A tryptophan on a β-strand stood out at the binding site of the YbjN domain-containing protein from Brevundimonas, offering its broad indole ring to both helices of a 76-residue minibinder. Other aromatic residues and patches of charge surrounded it.

Target sequence: MRRWAGWAAGVALLAGGGEAWAQTPDDKPVTTLGPAEVRALAIETGGTPGAVEHLEDNEYRMEILYPDDLWVHFEGWSCTGDGEAKRCAEFILYVWFELDSEAEALAREHEIDIAWLSDVAVGNELKVWRMDYLSGMTRGRMRGMFETFLQTVAVAREIAFPVKGGAGAGGKTATKGG

Starting binder sequence: RRRRYVFRFRFGRRDREFTRREWRDFAKEVHDRVIAEADRRGLPFDGDGPASDAERKEIARIVREIFREVLEEYLQ

In silico complex, binder last:
């Protein structure tokens, strides 16, 4: 069983919003994702979605702010359509942490031993990311992937920045402007 | 503030700033190889069943090894 550390799914949904996808049964197939679906997933998992940034090759990125100043980045890849109608068949979720040195980043990477999500030390940064295709995905599995990614990031963050003397939770997370 | 995050990678004495397209292609290559290797070893990667702690640790090692192999190919 994959370890799903106790993410509290306090879901305060605004029923009847203009997003039909947010009311889709968990077993409904998901073959592409658009900005509205990503916002719904962000909200369902406790995040605050930011603005859509349109990228090269008709892709898009959305920064999602989670509790404790955790900025998670979503990118949609292999996309068609424009604006809010843009839909993508592939995605990546990622964060990164800046540590004090390359040696420290490498040491912390070796302590992070979490399945199926990638973590790598590059320079003084520790990057955590998960890429996937939407083939075979369902609505509920997609939410589960967001939840699992968040749990993995939380563990990686604790390993990267061990709490000393009861300081608040946190670490350095690079944020992407604009 | 508008800036793009770019991936900068180091391997030994080599480093390189990846363009967005390069990082995307790199990430997909790593992912595809990890899936293939996990399948070859009979490991449940992104499957329906639970993974044991030992399986999770083995998958993590596979990811790191493949990441570094693909990175070295890109850095040549």
């Amino acid at each position: 069983m994959r370890r799903w550390a106790g993410w509290a799914a306090g879901v305060a949904l605004l029923a009847g919003g203009g997003e039909a996808w947010a009311q889709t049964p968990d077993d409904k197939p998901v073959t592409t994702l658009g900005p509205a679906e990503v916002r719904a997933l962000a909200i369902e998992t406790g995040g605050t979605p930011g603005a859509v940034e349109h990228l090269e090759d008709n892709e898009y990125r959305m920064e999602i702010l989670y509790p404790d100043d955790l900025w998670v980045h979503f990118e949609g890849w292999s996309c068609t359509g424009d604006g809010e109608a843009k839909r993508c068949a592939e995605f990546i979720l990622y964060v990164w942490f800046e540590l004090d040195s390359e040696a420290e980043a490498l040491a912390r990477e070796h302590e992070i031993d979490i399945a199926w999500l990638s973590d790598v030390a590059v320079g003084n940064e520790l990057k955590v990311w998960r890429m996937d295709y939407l083939s075979g995905m369902t609505r509920g599995r997609m939410r589960g992937m967001f939840e699992t990614f968040l749990q993995t990031v939380a563990v990686a963050r604790e390993i990267a920045f061990p709490v000393k003397g009861g300081a608040g939770a946190g670490g350095k997370t690079a944020t992407k402007g604009g | 503030r508008r800036r793009r995050y770019v991936f900068r990678f180091r391997f030994g004495r080599r480093d390189r700033e990846f363009t967005r397209r390069e990082w995307r292609d790199f990430a997909k290559e790593v992912h595809d190889r990890v899936i293939a290797e996990a399948d070859r070893r009979g490991l449940p990667f992104d499957g329906d069943g639970p993974a044991s702690d030992a399986e999770r640790k083995e998958i993590a090692r596979i990811v790191r090894e493949i990441f570094r192999e693909v990175l070295e190919e890109y850095l040549q």

All structures and effects on binding were computed, and none was tested by experiment. Each variant was compared with the parent sequence, the best design at that point, and all substitutions were in the binder.

## Variant 1

With Arg3Leu + Arg20Met, the binder was predicted to bind far less avidly. Arg20, in helix 1, had formed salt bridges with target Glu59 and Glu75 and rested against Leu55, whereas loop residue Arg3 had only grazed the target. No reliable pose emerged. Removing a positive charge from that acidic patch was the likelier cause, although neither substitution was tested alone.

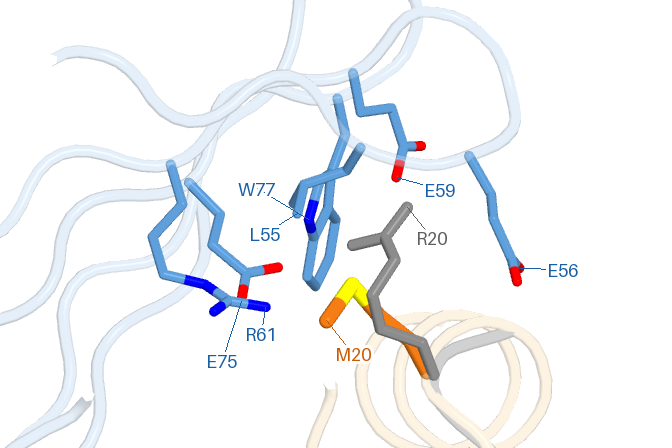
Arg20Met overlaid on the parent pose, with the old side chain gray, the new one orange and target residues, including Leu55, Glu59 and Glu75, blue. In every panel, a dashed line is a polar contact in that particular model; a bond that most other predictions lack is treated as absent in the text.

## Variant 2

Asp32Leu + Arg56Met was flagged for a large predicted loss of affinity. Asp32, in helix 1, had hydrogen-bonded to target Tyr133, and Arg56, in helix 2, had lain against target Ala115. Leucine could not supply that hydrogen bond, but the variant's placement was too uncertain to establish a cause.

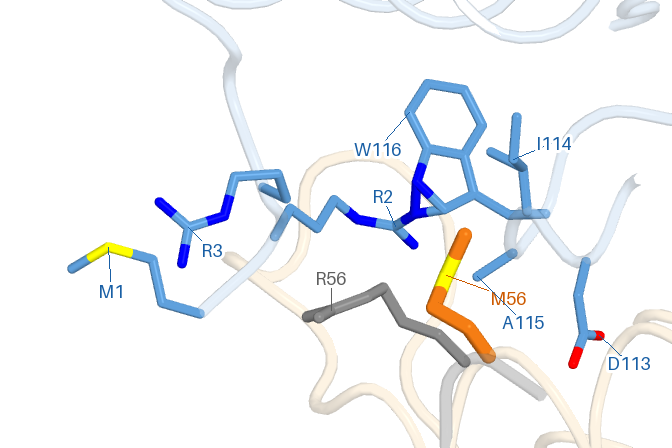
Arg56Met overlaid on the parent pose near target Asp113, Ala115 and Trp116.

## Variant 3

After Phe45Met + Asp46Met, predicted affinity was about level with the parent sequence. In the loop between the helices, Met45 kept little of the phenylalanine's contact with target Trp116. Met46 gave up salt bridges to target Arg130 and Arg141 and leaned on Asp132. Relief of the repulsion between the two aspartates may have offset those losses.

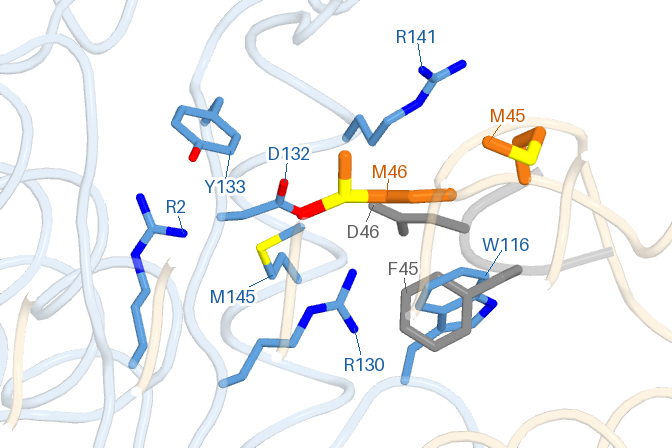
Phe45Met + Asp46Met beside target Trp116, Arg130, Asp132 and Arg141.

## Variant 4

With Tyr5Gln + Ala27Asp, much weaker binding was expected. Tyr5, in the N-terminal loop, had contacted target Tyr94, Trp96 and Lys127, while Ala27 in helix 1 had fitted against target Trp77 and Trp129. The variant could not be placed confidently. Burying a carboxylate between indole rings was plausibly costly, as was losing the tyrosine ring.

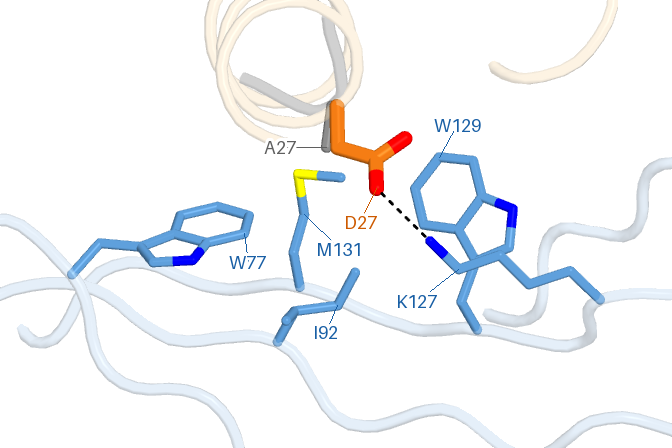
Ala27Asp among target Trp77, Ile92, Trp129 and Met131.

## Variant 5

Phe45Val + Arg64Lys was flagged for a predicted affinity gain. In helix 2, Lys64 preserved the salt bridge to target Asp119 and the hydrogen bond to the Ile112 backbone, adding another to the Glu109 backbone. Loop residue Val45 largely withdrew from target Trp116, which binder Val34 and Ile35 now reached. Either the added bond or the repacking could have helped. This variant became the parent sequence.

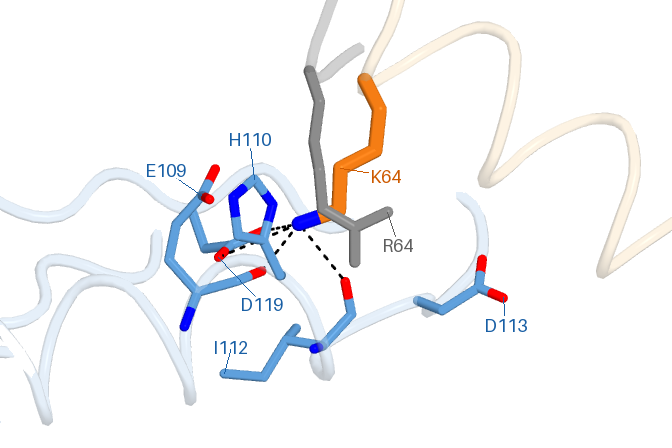
Arg64Lys with target Glu109, Ile112 and Asp119.

## Variant 6

After Val6Arg + Val63Tyr, the binder showed a computed gain in affinity, and both substitutions were carried forward. Val63 in helix 2 had touched target Ser118, whereas tyrosine reached Trp116, and the binder's Gly47 backbone gained a hydrogen bond to target Arg130. Loop position 6 went from marginal contact to no consistent contact, making the new aromatic packing the more plausible contributor.

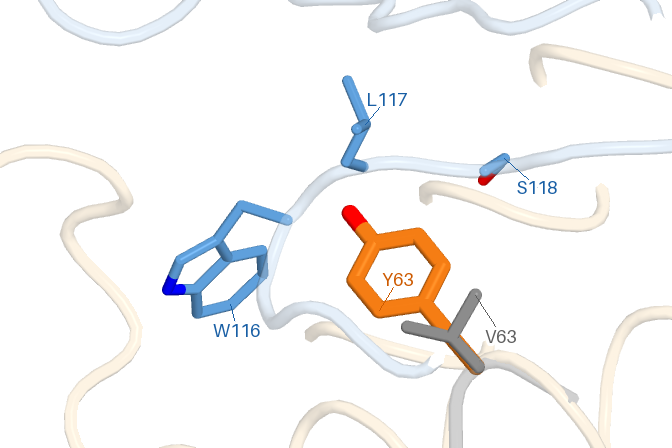
Val63Tyr alongside target Trp116, Leu117 and Ser118.

## Variant 7

With Arg4Gln + Phe7Tyr, the binder was predicted to bind much as before. In the N-terminal loop, Phe7 had only brushed target Trp96, while Tyr7 met Trp96, Val122 and Lys127 and hydrogen-bonded to that lysine. Position 4 remained peripheral. Loss of the bond between binder Gly47 and target Arg130 may have cancelled any benefit, and the parent sequence was retained.

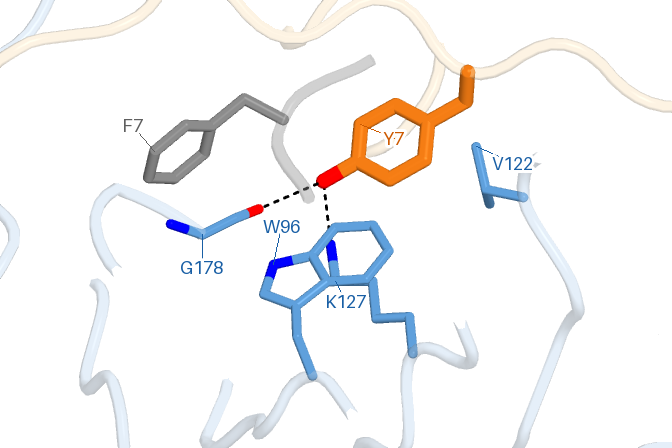
Phe7Tyr near target Trp96, Val122 and Lys127, with the parent overlaid on the new pose.

## Variant 8

Phe11Val + Lys64Gln was flagged for a predicted affinity loss. Shortening loop residue 11 removed its packing against target Val120. In helix 2, neutral Gln64 lost the salt bridge to target Asp119 and the hydrogen bonds to the Glu109 and Ile112 backbones. A carboxylate surrounded by carbonyls probably suited a cation better, although either substitution could have contributed.

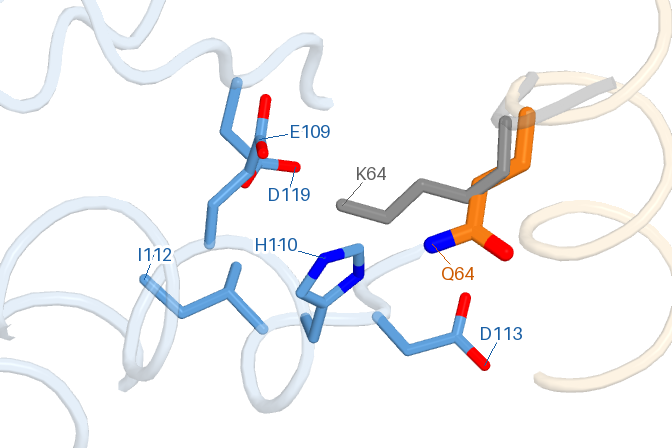
Lys64Gln with target Glu109, Ile112, Asp113 and Asp119.

## Variant 9

After Trp23Phe + Gly47Ile, modelled affinity roughly matched that of the parent sequence. Phe23, in helix 1, kept contact with target Lys127 and Trp129 and added Ile92. Loop residue Ile47 traded a backbone hydrogen bond to target Arg130 for packing against Trp116, Arg130 and Asp132. Binder Ala27 and Val30 lost their tryptophan contacts, perhaps balancing the additions.

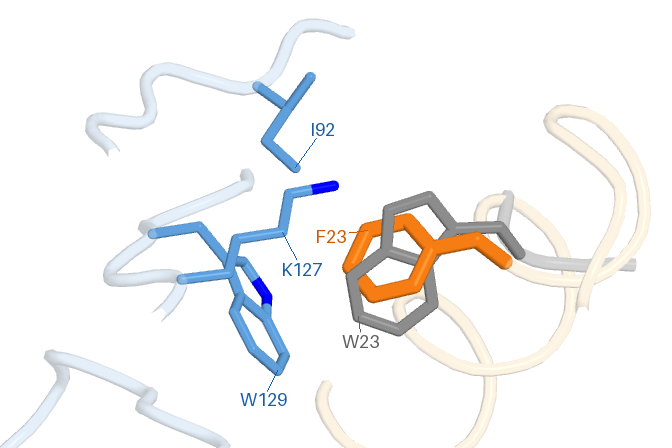
Trp23Phe beside target Ile92, Lys127 and Trp129.

## Variant 10

With Lys28Arg + Gly47Ile, the binder was expected to bind less avidly. Arg28, in helix 1, retained the salt bridge to target Glu90 and hydrogen-bonded to Ser78, but lost lysine's packing against Trp77, Met131 and Tyr133. Ile47 lay against target Trp116, Met145 and Thr148. Because Gly47Ile had been tolerated in variant 9, a poor fit of the bulky guanidinium group seemed the likelier explanation.

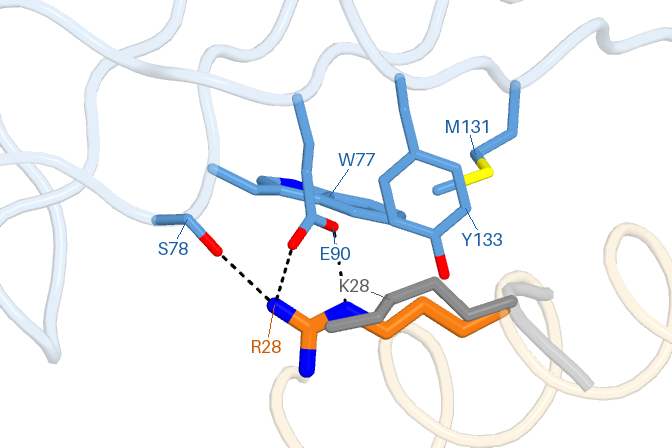
Lys28Arg among target Trp77, Ser78, Glu90, Met131 and Tyr133.

## Variant 11

Asp48Glu + Phe67Val was flagged for a computed affinity gain and became the parent sequence. Loop residue Asp48 had paired with target Arg141. The longer glutamate instead paired with target Arg130, lay against Gly144 and Met145, and hydrogen-bonded to Thr148. In helix 2, Val67 lost target Val120 but kept Trp129, which binder Phe26 now also touched. Both the longer reach and the repacking may have mattered.

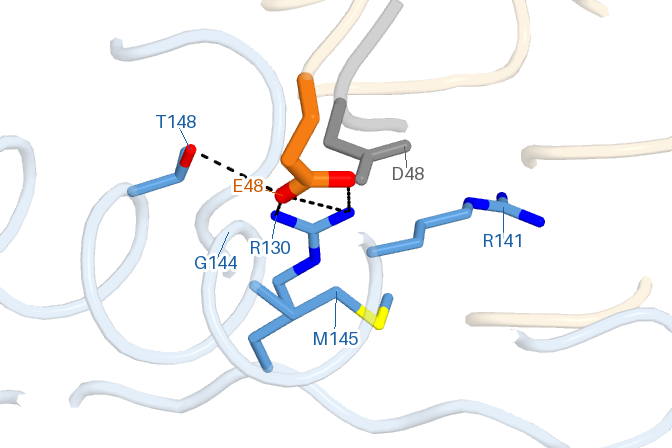
Asp48Glu with target Arg130, Arg141, Gly144, Met145 and Thr148.

## Variant 12

After Gly47Ile + Tyr63Ser, predicted affinity was essentially unchanged. Isoleucine turned glycine's glancing loop contacts into packing against target Trp116, Arg130 and Met145. In helix 2, Ser63 gave up the ring's contacts with target Trp116, Leu117 and Ser118 for a hydrogen bond to Ser118. Packing gained at one position may have replaced that lost at the other.

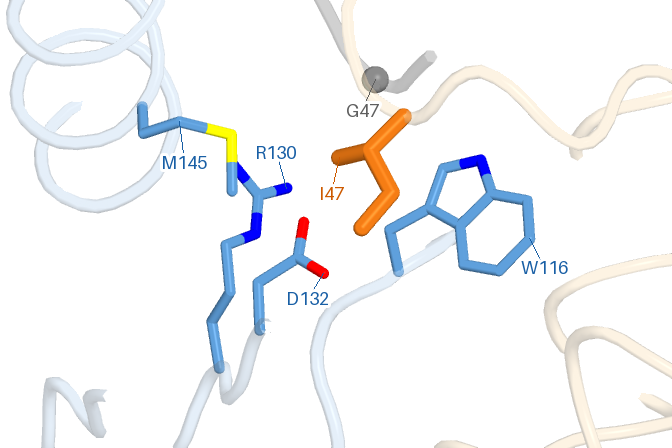
Gly47Ile near target Trp116, Arg130 and Met145.

## Variant 13

With Tyr5Met + Tyr63Ser, the binder was expected to bind about as well as before. Tyr5 had rested on target Glu125 in this parent, whereas the flexible methionine settled against Tyr94, Trp96 and Lys127. Ser63 again hydrogen-bonded to target Ser118. Its tolerance in two pairings suggested that position 63 did not require a ring.

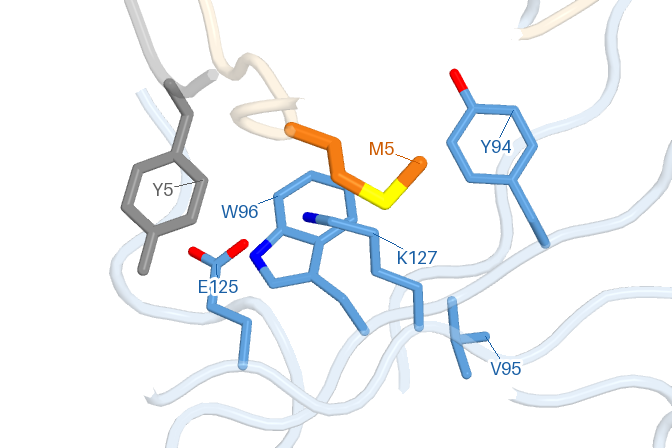
Tyr5Met near target Tyr94, Trp96, Glu125 and Lys127, with the parent overlaid on the new pose.

## Variant 14

Ala60Ser + Leu71Phe was flagged for a modelled drop in affinity. In helix 2, Ser60 kept alanine's contacts with target Asp113 and Ile114 and added a hydrogen bond to Asp113. Phe71 lost leucine's faint contact with target Val120. Binder Glu48 no longer engaged target Gly144 or Thr148, and binder Lys64 lost its packing against target Ile112, so indirect costs may have outweighed the new bond.

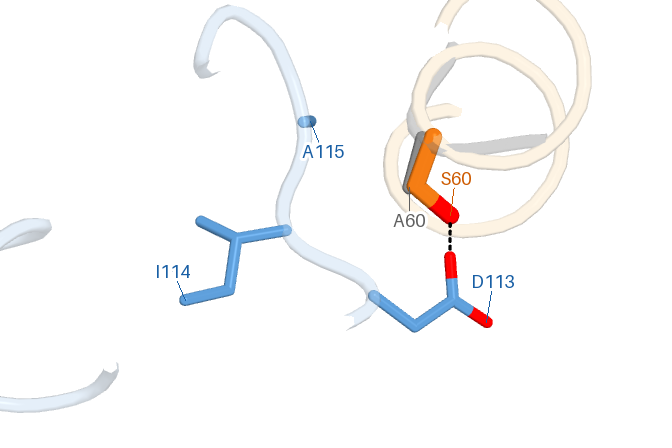
Ala60Ser beside target Asp113, Ile114 and Ala115.

## Variant 15

After Glu48Trp + Ala60Asn, computed affinity fell below that of the parent sequence. Trp48 lay against target Arg130, Arg141 and Met145 but forfeited glutamate's salt bridge and hydrogen bond. Asn60 added a hydrogen bond to the target Ile114 backbone. As in variant 14, a larger polar residue at position 60 accompanied a loss, hinting that alanine fitted this target loop better.

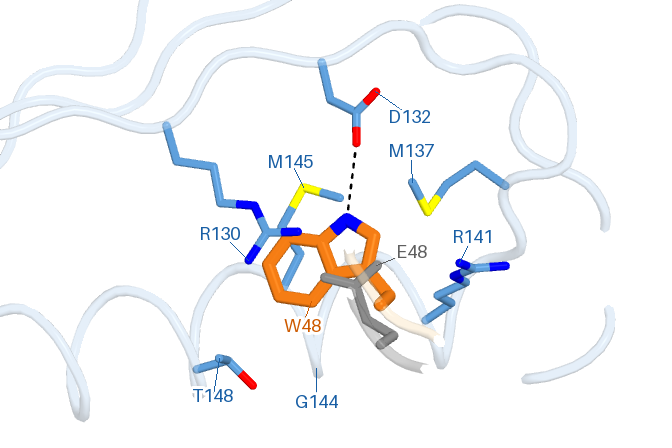
Glu48Trp near target Arg130, Arg141 and Met145, with the parent overlaid on the new pose.

## Variant 16

With Lys28Thr + Ile59Met, little change in binding was predicted. Thr28 retained only the contact with target Met131, losing the salt bridge to Glu90. Met59, in helix 2, covered target Ala115 and Trp116 as isoleucine had. Binder Arg21 and Arg24 also lost their salt bridges to target Asp57, though Arg24 gained a hydrogen bond to target Ser78. The contacts did not readily explain this tolerance.

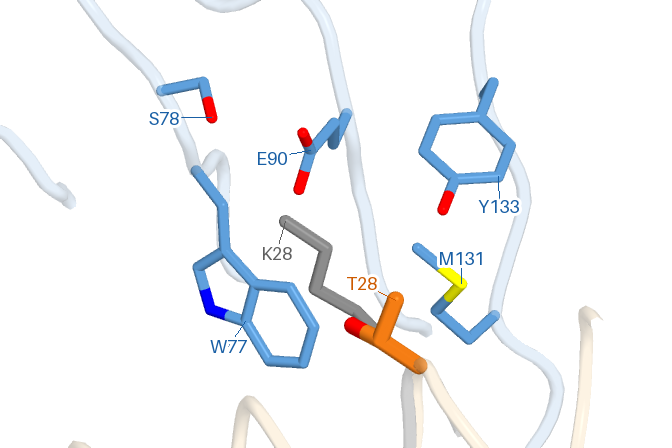
Lys28Thr with target Trp77, Glu90, Met131 and Tyr133.

## Variant 17

Trp23Tyr + His31Ala was flagged for a steep fall in predicted affinity. In helix 1, Tyr23 gained a hydrogen bond to target Lys127 but lost contact with Trp129. His31 had hydrogen-bonded to target Asp132 and the Met131 backbone while packing against both and Tyr133, a surface that alanine scarcely reached. Since a smaller ring at position 23 had been tolerated in variant 9, histidine removal was the stronger suspect, although Phe23 had preserved the contact with target Trp129.

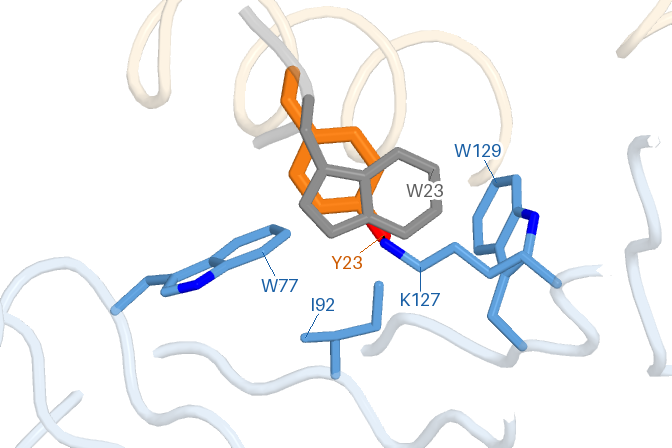
Trp23Tyr among target Trp77, Ile92, Lys127 and Trp129.

## Variant 18

After Lys28Ser + Glu48Leu, the binder showed approximate parity with the parent sequence in computed affinity. Ser28 only skimmed lysine's former partners, including target Glu90. Leu48 lost glutamate's polar interactions but stayed against target Gly144 and Met145 and added Arg141. Neither original salt bridge therefore appeared essential, and nonpolar packing may have compensated. The parent sequence was retained.

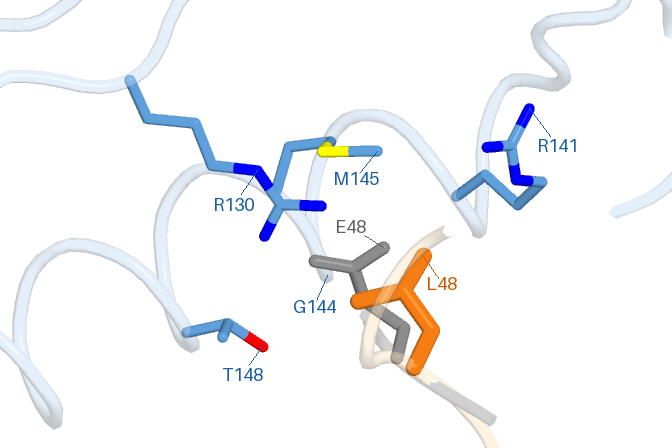
Glu48Leu beside target Arg130, Arg141, Gly144 and Met145.

## Final design and target preferences

Variant 11 was the best design overall and was predicted to bind far better than the starting binder. It carried Val6Arg + Phe45Val + Asp48Glu + Val63Tyr + Arg64Lys + Phe67Val.

Final binder sequence: RRRRYRFRFRFGRRDREFTRREWRDFAKEVHDRVIAEADRRGLPVDGEGPASDAERKEIARIYKEIVREVLEEYLQ

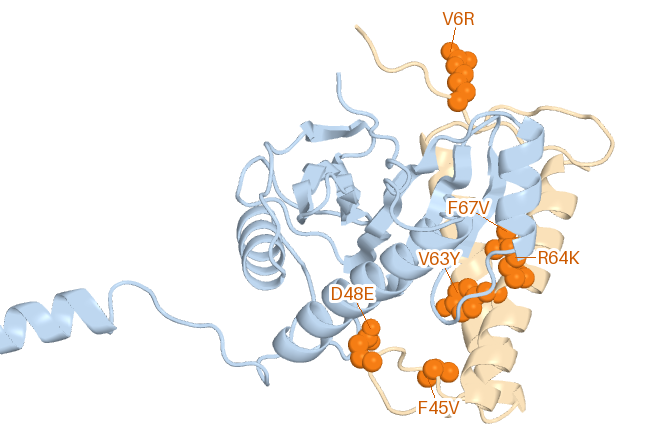
The final complex, with the target pale blue, the binder pale orange and side chains differing from the start shown as orange spheres.

Because substitutions came in pairs, preferences at single positions remained inferences. In helix 1, the predictions favored a cation at position 20 for target Glu59 and Glu75, a ring at 23 that reached target Trp129, and a small nonpolar residue at 27 against target Trp77 and Trp129. They also favored keeping His31 and Asp32 to hydrogen-bond along target Met131 to Tyr133.

In helix 2, the preferred arrangement was a hydrophobic residue at 59 against target Ala115 and Trp116, alanine at 60, and lysine at 64 facing target Asp119 and nearby carbonyls. Position 63 accepted tyrosine or serine. In the connecting loop, glutamate or leucine at 48 served to reach target Gly144 and Met145, while added contacts at N-terminal positions 5 and 7 brought no clear advantage.

The predictions argued against neutralizing position 20 or 64, placing a charge at 27, truncating His31, or introducing larger polar residues at 60. Arginine at 28 and tryptophan at 48 also appeared only in designs with weaker predicted binding, whereas smaller side chains were tolerated at both positions.